A tryptophan sits beside a proline in a loop of this target, a bacterial cyclophilin-like domain-containing protein. Tyrosines line the nearby strands, and a lysine, an arginine and a glutamate add charge to the site. The binder is a nanobody. All structures and outcomes here come from computation, and none has been measured.

Target sequence: MKILLKTASTTLAATLLDTPTARDLFAQLPLTLDLNDYAGTEKIAYLPRKLTTHDAPAGSDPELGSVAYYAPWGNLALFYKDFGYSRGLILLGSIEGDAIATLARLPNGKLTLERAGSPSDRSEPDCLGAE

Starting nanobody: QVQLQESGGGLVQAGDSLRLSCAASGRTDSIFLYGWFRQAPGKEREFVAGIIWEKGRTHYADFVKGRFTISRDNVKNTVYLQMNSLKPEDTAVYYCAASEDAGDADDEDEYDYWGQGTQVTVSS

Here is the predicted structure of the unmutated complex.
Amino acid sequence: MKILLKTASTTLAATLLDTPTARDLFAQLPLTLDLNDYAGTEKIAYLPRKLTTHDAPAGSDPELGSVAYYAPWGNLALFYKDFGYSRGLILLGSIEGDAIATLARLPNGKLTLERAGSPSDRSEPDCLGAE
Amino acid sequence: QVQLQESGGGLVQAGDSLRLSCAASGRTDSIFLYGWFRQAPGKEREFVAGIIWEKGRTHYADFVKGRFTISRDNVKNTVYLQMNSLKPEDTAVYYCAASEDAGDADDEDEYDYWGQGTQVTVSS
């Protein structure tokens, strides 16, 4: 599953894992969220509702460029510095390409998450609906 | 077996500050998360603030952002709630709670251990 992370000036792509938690996020897209920086290590955005933690591991150790969900607070986290193992942190996927510097520079503000792809990726019969 | 004891409640005037303490004892090394909840008369108990013990990450309910600060003292095994700019609507019994699980901190059913509560009364 591929998604786009869009700000006023920047578009990043991410690849999501095929897990219950990542599928739950994907099913809610598109979303417009408020992006903020936390502690100079990650960008965060609170979701309008909590994601499922079904079959999720107890925690994870995010890498640079990881996209994760923090179950205790209900936020997405986009890591641009090494953070270490955290209970309650569920990896969802990773930002594509060499985007760490771009991620670190994202300003606070609106972030739009949307599904990436073509009509075939969404299994939609026709985007224009002519029939 | 974890025991939580709140203290620091009392009667104050609007605009005053108050610091609540929650002393944890017993088998506390398994605690992942501490939270403060409150219950006003005739209302359901609601989340106020939470802190992840090891990492020190915090979260606040929308109604208290900017006025309340949760913190911890690792040596004393104590969690604090600093409450500034108190309003009459902050009047409630404040409860300390603790969870061994990394689930939804807003959900009171997530918490395994509870204190007896401390009364905070804010007069106009």

Numbering is sequential along each chain, not an antibody scheme. Every swap is in the nanobody, and each round is compared with the parent sequence, the best design so far.

## Round 1: H59F and A105M

His59 in CDR2 hydrogen-bonds to the target's Tyr46 and rests against it and Trp73. Ala105 in CDR3 lies on the target's Pro72 and Trp73, with a backbone hydrogen bond to the proline. The modelled interaction gets much weaker, leaving no reliable pose. Phenylalanine cannot keep histidine's hydrogen bond, and methionine may crowd a snug spot.

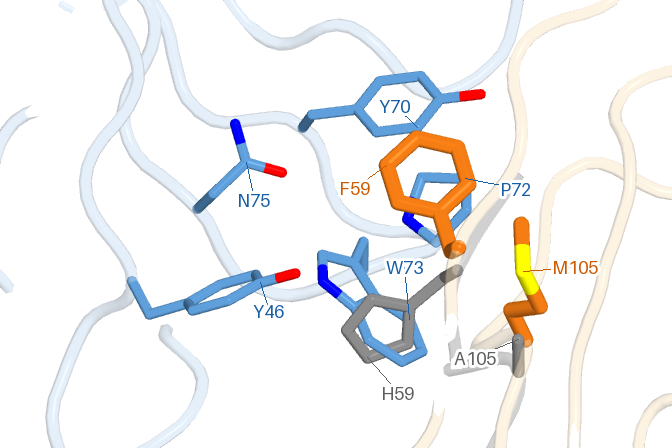
H59F and A105M near Tyr46, Pro72 and Trp73, with old side chains gray, new ones orange and target residues blue. In every panel, a dashed line is a polar contact in that particular model; the discussion ignores those that don't recur across predictions.

## Round 2: R57W, H59F and D106Y

Arg57 in CDR2 forms a salt bridge with the target's Glu42 and lies along Tyr38 and Phe83. Nanobody His59 bonds to target Tyr46, while Asp106 in CDR3 grazes target Lys50. The combination is predicted to be strongly deleterious. Its placement is uncertain, but aromatic replacements plausibly sacrifice both CDR2 polar links.

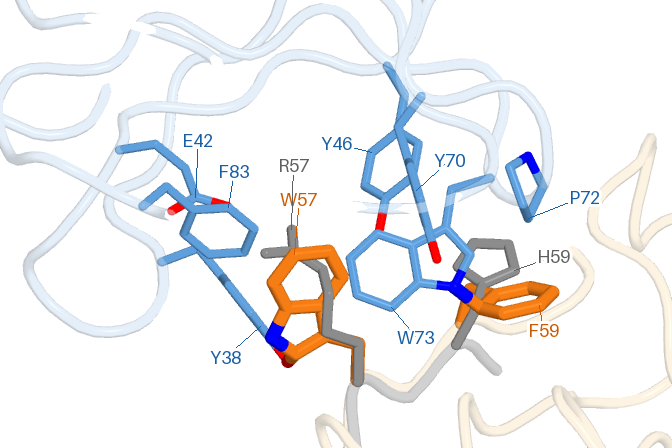
R57W and H59F near the target's Tyr38, Glu42, Tyr46 and Phe83.

## Round 3: F32R and I52D

Phe32 in CDR1 covers the target's Pro72 and Arg87, and Ile52 in CDR2 meets its Tyr70, Pro72 and Trp73. Predicted binding falls sharply, and no dependable pose emerges. Putting charges against this largely nonpolar patch probably costs too much lost hydration.

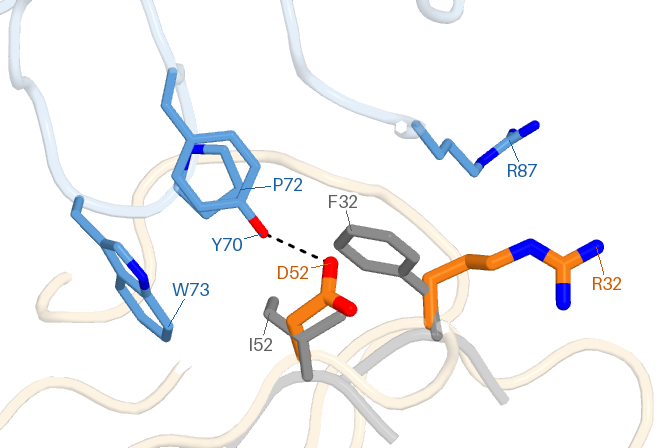
I52D and F32R beside the target's Tyr70, Pro72, Trp73 and Arg87.

## Round 4: S30G, F32T and G103F

Ser30 in CDR1 has no lasting contact, Phe32 leans on the target's Pro72 and Arg87, and Gly103 in CDR3 brushes its Ala71 and Pro72. The modelled interaction becomes far weaker, with no settled arrangement. Threonine offers less packing surface than phenylalanine, and a ring at 103 may not fit.

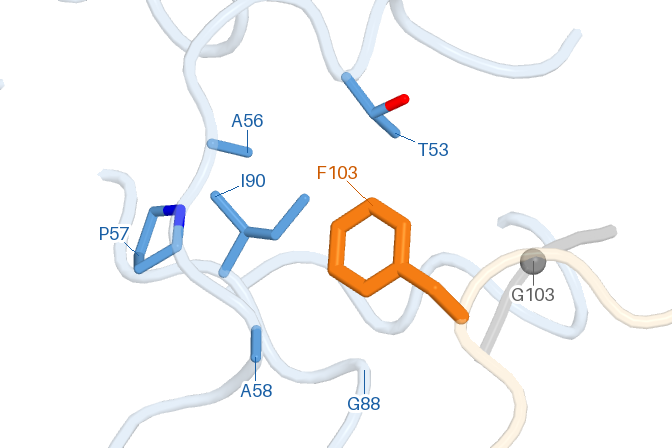
G103F with the target's Thr53, Ala56, Pro57 and Ile90.

## Round 5: H59F and E100W

His59 contacts the target's Tyr46 and Trp73, while the backbone of Glu100 in CDR3 bonds to target Arg87. This pair is predicted to be highly deleterious and yields no trustworthy pose. The recurring H59F is a suspect, although it never appears alone.

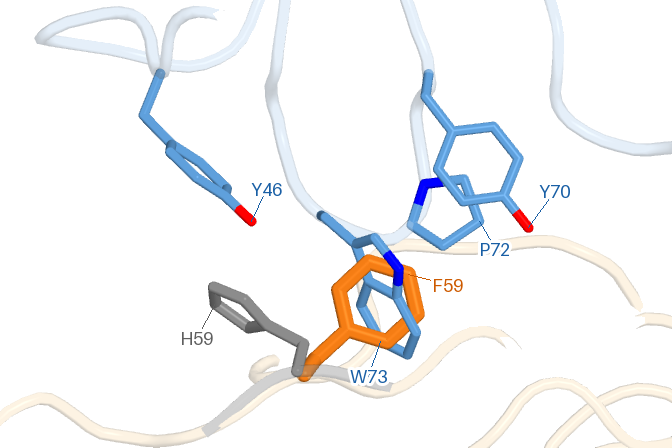
H59F, laid onto the parent's pose, near the target's Tyr46 and Trp73.

## Round 6: I51V, R57V and D104E

Ile51 in CDR2 skims the target's Trp73. Arg57 pairs with target Glu42, and Asp104 in CDR3 with target Lys50. The modelled interaction weakens greatly, and the pose is unresolved. Glutamate preserves the charge at 104, so valine's lack of charge and reach at 57 seems the likelier cause.

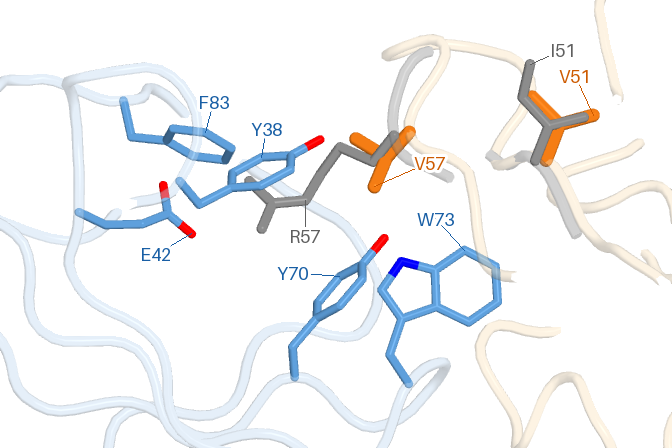
R57V and I51V near the target's Tyr38, Glu42, Trp73 and Phe83.

## Round 7: K55W, D104I and A105M

Lys55 in CDR2 hydrogen-bonds to the backbone of target Tyr85. Asp104 pairs with the target's Lys50, and Ala105 nestles against its Pro72 and Trp73. A large loss in predicted binding follows, without a credible pose. Crowding at 105 is again possible, though the other swaps could contribute.

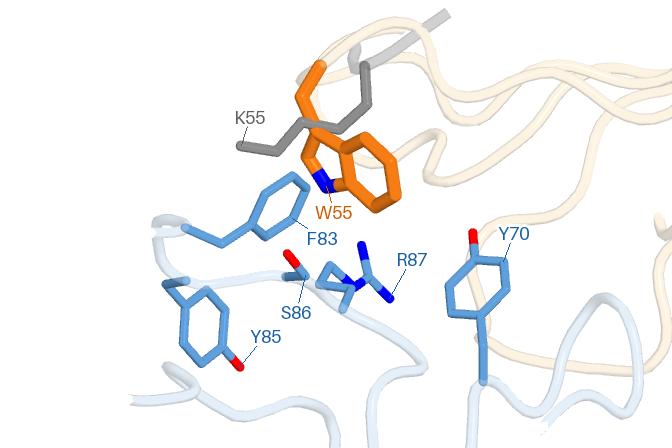
K55W near the target's Phe83, Tyr85 and Arg87.

## Round 8: K55N and D106T

Lys55 reaches the backbone of target Tyr85, and Asp106 only just meets target Lys50. The modelled interaction gets stronger, and this design becomes the parent sequence. Asn55 holds no regular contact, but Thr106 hydrogen-bonds to target Lys50. That bond may help, and the old link from 55 appears dispensable, but neither swap is tested separately.

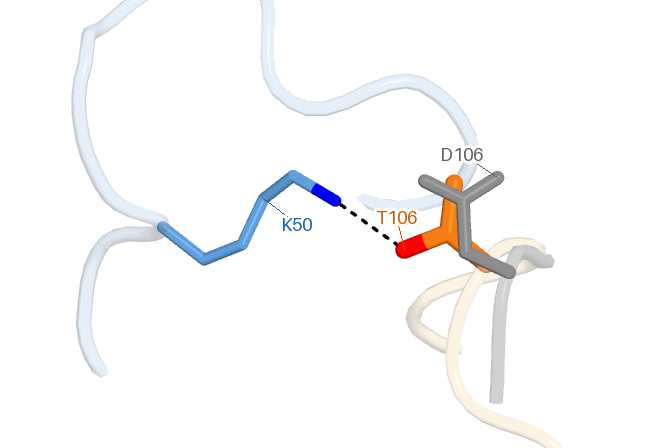
D106T beside the target's Lys50.

## Round 9: R57K, A102L and G103V

Arg57 spans the target's Tyr38, Glu42 and Phe83. In CDR3, Ala102 touches target Arg87, and Gly103 skirts target Ala71 and Pro72. These swaps are predicted to be severely deleterious, leaving the pose in doubt. Lysine keeps the charge but lacks arginine's flat, multiply bonding tip, and added CDR3 bulk could also matter.

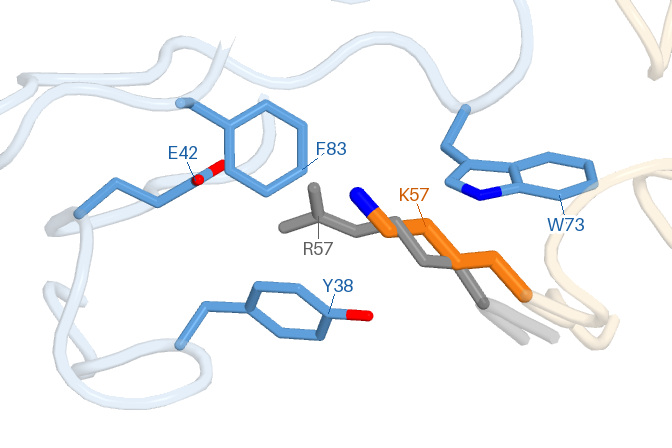
R57K among the target's Tyr38, Glu42, Trp73 and Phe83.

## Round 10: I51Y, T58W and D104V

Ile51 lightly touches the target's Trp73, as does Thr58 in CDR2, which also brushes Tyr38. Asp104 pairs with target Lys50. Modelled binding is much weaker, with no convincing pose. Two large rings might distort CDR2.

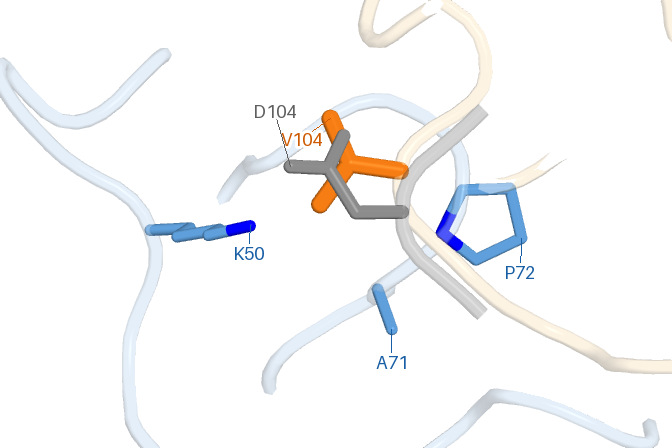
D104V near the target's Lys50, Ala71 and Pro72.

## Round 11: I52Y, A102G and G103D

Ile52 sits against the target's Pro72 and Trp73, Ala102 against its Arg87, and Gly103 at the edge of its Ala71 and Pro72. The set is predicted to be strongly deleterious, and placement is unreliable. Tyrosine may be too large for isoleucine's space, while moving the glycine could reshape CDR3.

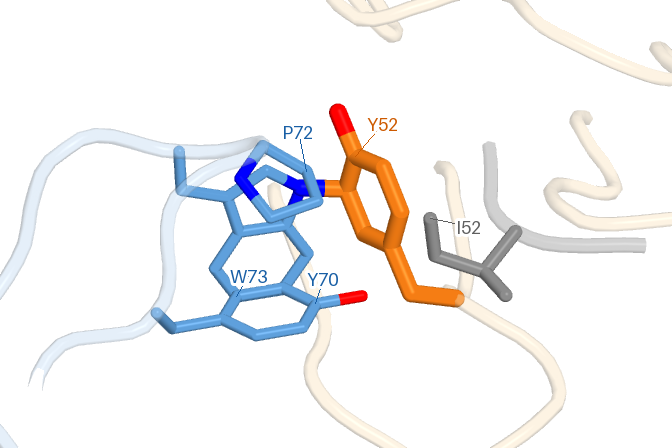
I52Y beside the target's Tyr70, Pro72 and Trp73.

## Round 12: G103T and D104Y

Gly103 grazes the target's Ala71 and Pro72, and Asp104 makes its salt bridge to target Lys50. The pair is predicted to be neutral, so the parent sequence stays. Thr103 keeps the same faint contacts. Tyr104 lies against the lysine, which now pairs with the nanobody's Asp107, probably compensating for the lost salt bridge.

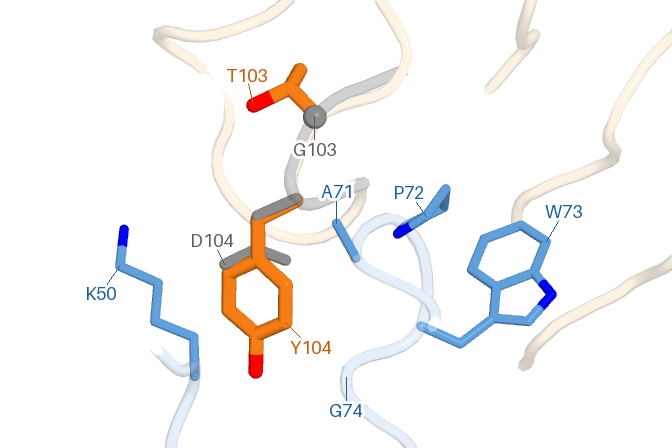
D104Y and G103T near the target's Lys50, Ala71 and Pro72.

## Round 13: G50D, R57V and D104N

Gly50 in CDR2 just reaches the target's Trp73, while Arg57 and Asp104 pair with its Glu42 and Lys50. The modelled interaction gets far weaker and has no clear pose. Since the charge at 104 can be replaced, suspicion falls more on losing the arginine or placing an acid beside the tryptophan.

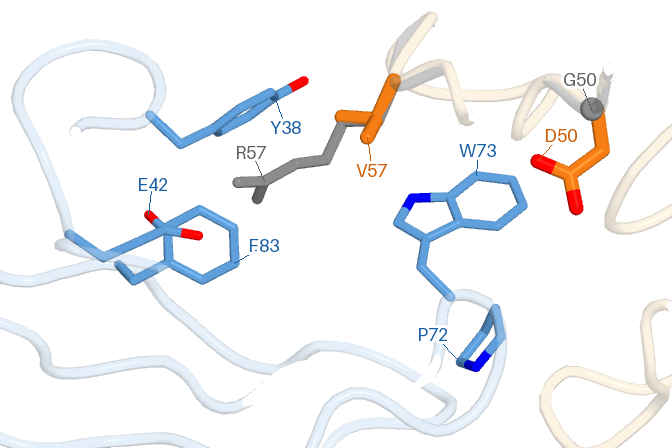
R57V and G50D, laid onto the parent's pose, near the target's Glu42, Trp73 and Phe83.

## Round 14: F32I, D101W and A105Y

Phe32 contacts the target's Pro72 and Arg87, Asp101 in CDR3 brushes that arginine, and Ala105 fits against target Pro72 and Trp73. Predicted binding drops steeply, with no reliable placement. Tyrosine, like methionine, may overfill position 105, and isoleucine may be a poor substitute for the ring at 32.

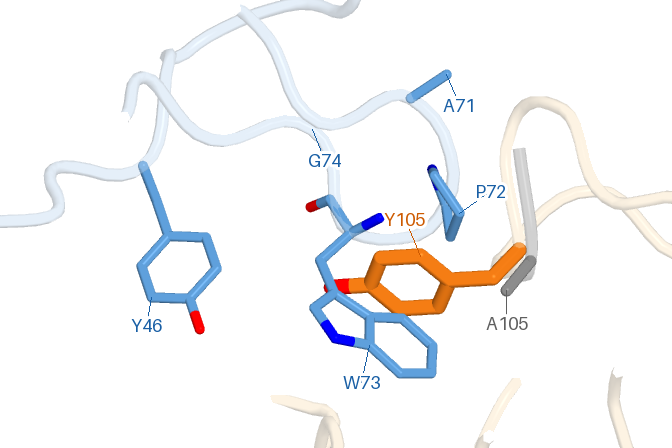
A105Y, laid onto the parent's pose, near the target's Tyr46, Pro72 and Trp73.

## Round 15: T58I, G103T and D104Y

Thr58 skims the target's Tyr38 and Trp73, Gly103 grazes its Ala71 and Pro72, and Asp104 pairs with its Lys50. Together the swaps are predicted to be beneficial, and all pass into the parent sequence.

The backbone of Ile58 now hydrogen-bonds to target Tyr38. Thr103 meets target Thr53, while Tyr104 lies against the target's Lys50 and Thr53 and bonds to its Leu51 backbone. Elsewhere, nanobody framework Phe47 gains contact with target Trp73, Arg57 reaches target Tyr70, and Ala102 leaves target Arg87.

Only T58I distinguishes this design from round 12, so it makes the difference in this background. Because its new bond uses the backbone, isoleucine probably acts by adjusting how the nanobody sits.

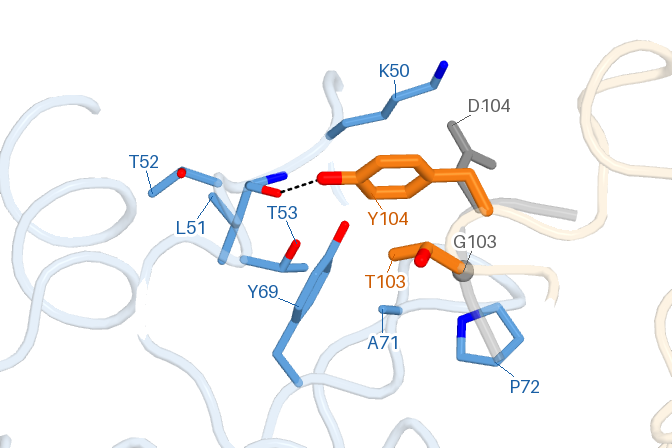
D104Y and G103T near the target's Lys50, Leu51 and Thr53.

## Round 16: L33V, W53S and G56D

Leu33 in CDR1 now only brushes the target's Trp73. In CDR2, Trp53 has no persistent contact and Gly56 grazes target Tyr38. The modelled interaction strengthens, and all three swaps are kept. Val33 settles against target Trp73, perhaps because the shorter side chain fits more closely. Ser53 stays clear and Asp56 remains peripheral, so contacts do not explain any part they play.

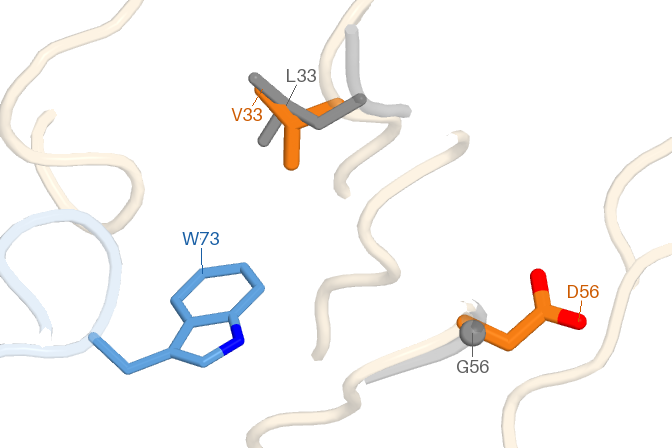
L33V and G56D with the target's Trp73.

## What the target wants

The round 16 design is the best overall, with a confidently modelled interface and far stronger predicted binding than the start. It carries L33V, W53S, K55N, G56D, T58I, G103T, D104Y and D106T.

Final nanobody: QVQLQESGGGLVQAGDSLRLSCAASGRTDSIFVYGWFRQAPGKEREFVAGIISENDRIHYADFVKGRFTISRDNVKNTVYLQMNSLKPEDTAVYYCAASEDATYATDEDEYDYWGQGTQVTVSS

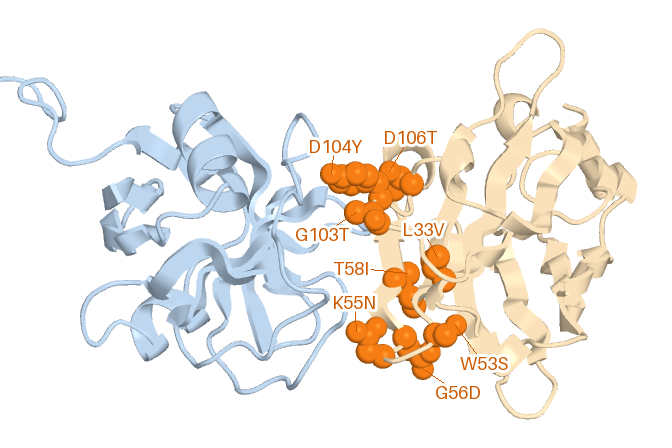
The final complex, with the target pale blue, the nanobody pale orange and changed side chains as orange spheres.

The predictions favor a close, mostly nonpolar fit around the target's Pro72 and Trp73, supplied by the nanobody's Phe32, Val33, Phe47, Ile52, Thr106 and small Ala105. They favor arginine at 57 for target Glu42 and the surrounding rings, histidine at 59 for target Tyr46, and isoleucine at 58, whose backbone meets target Tyr38.

At the edges, the target's Lys50 and Thr53 suit a tyrosine at 104, with Thr103 alongside and Asp107 providing the negative charge. Target Arg87 hydrogen-bonds with the nanobody's Glu54 and Glu100.

The predictions argue against enlarging Ala105, adding charge against the proline and tryptophan, or replacing Phe32, Ile52, Arg57 or His59. Those swaps always come with others, so each individual warning remains an inference.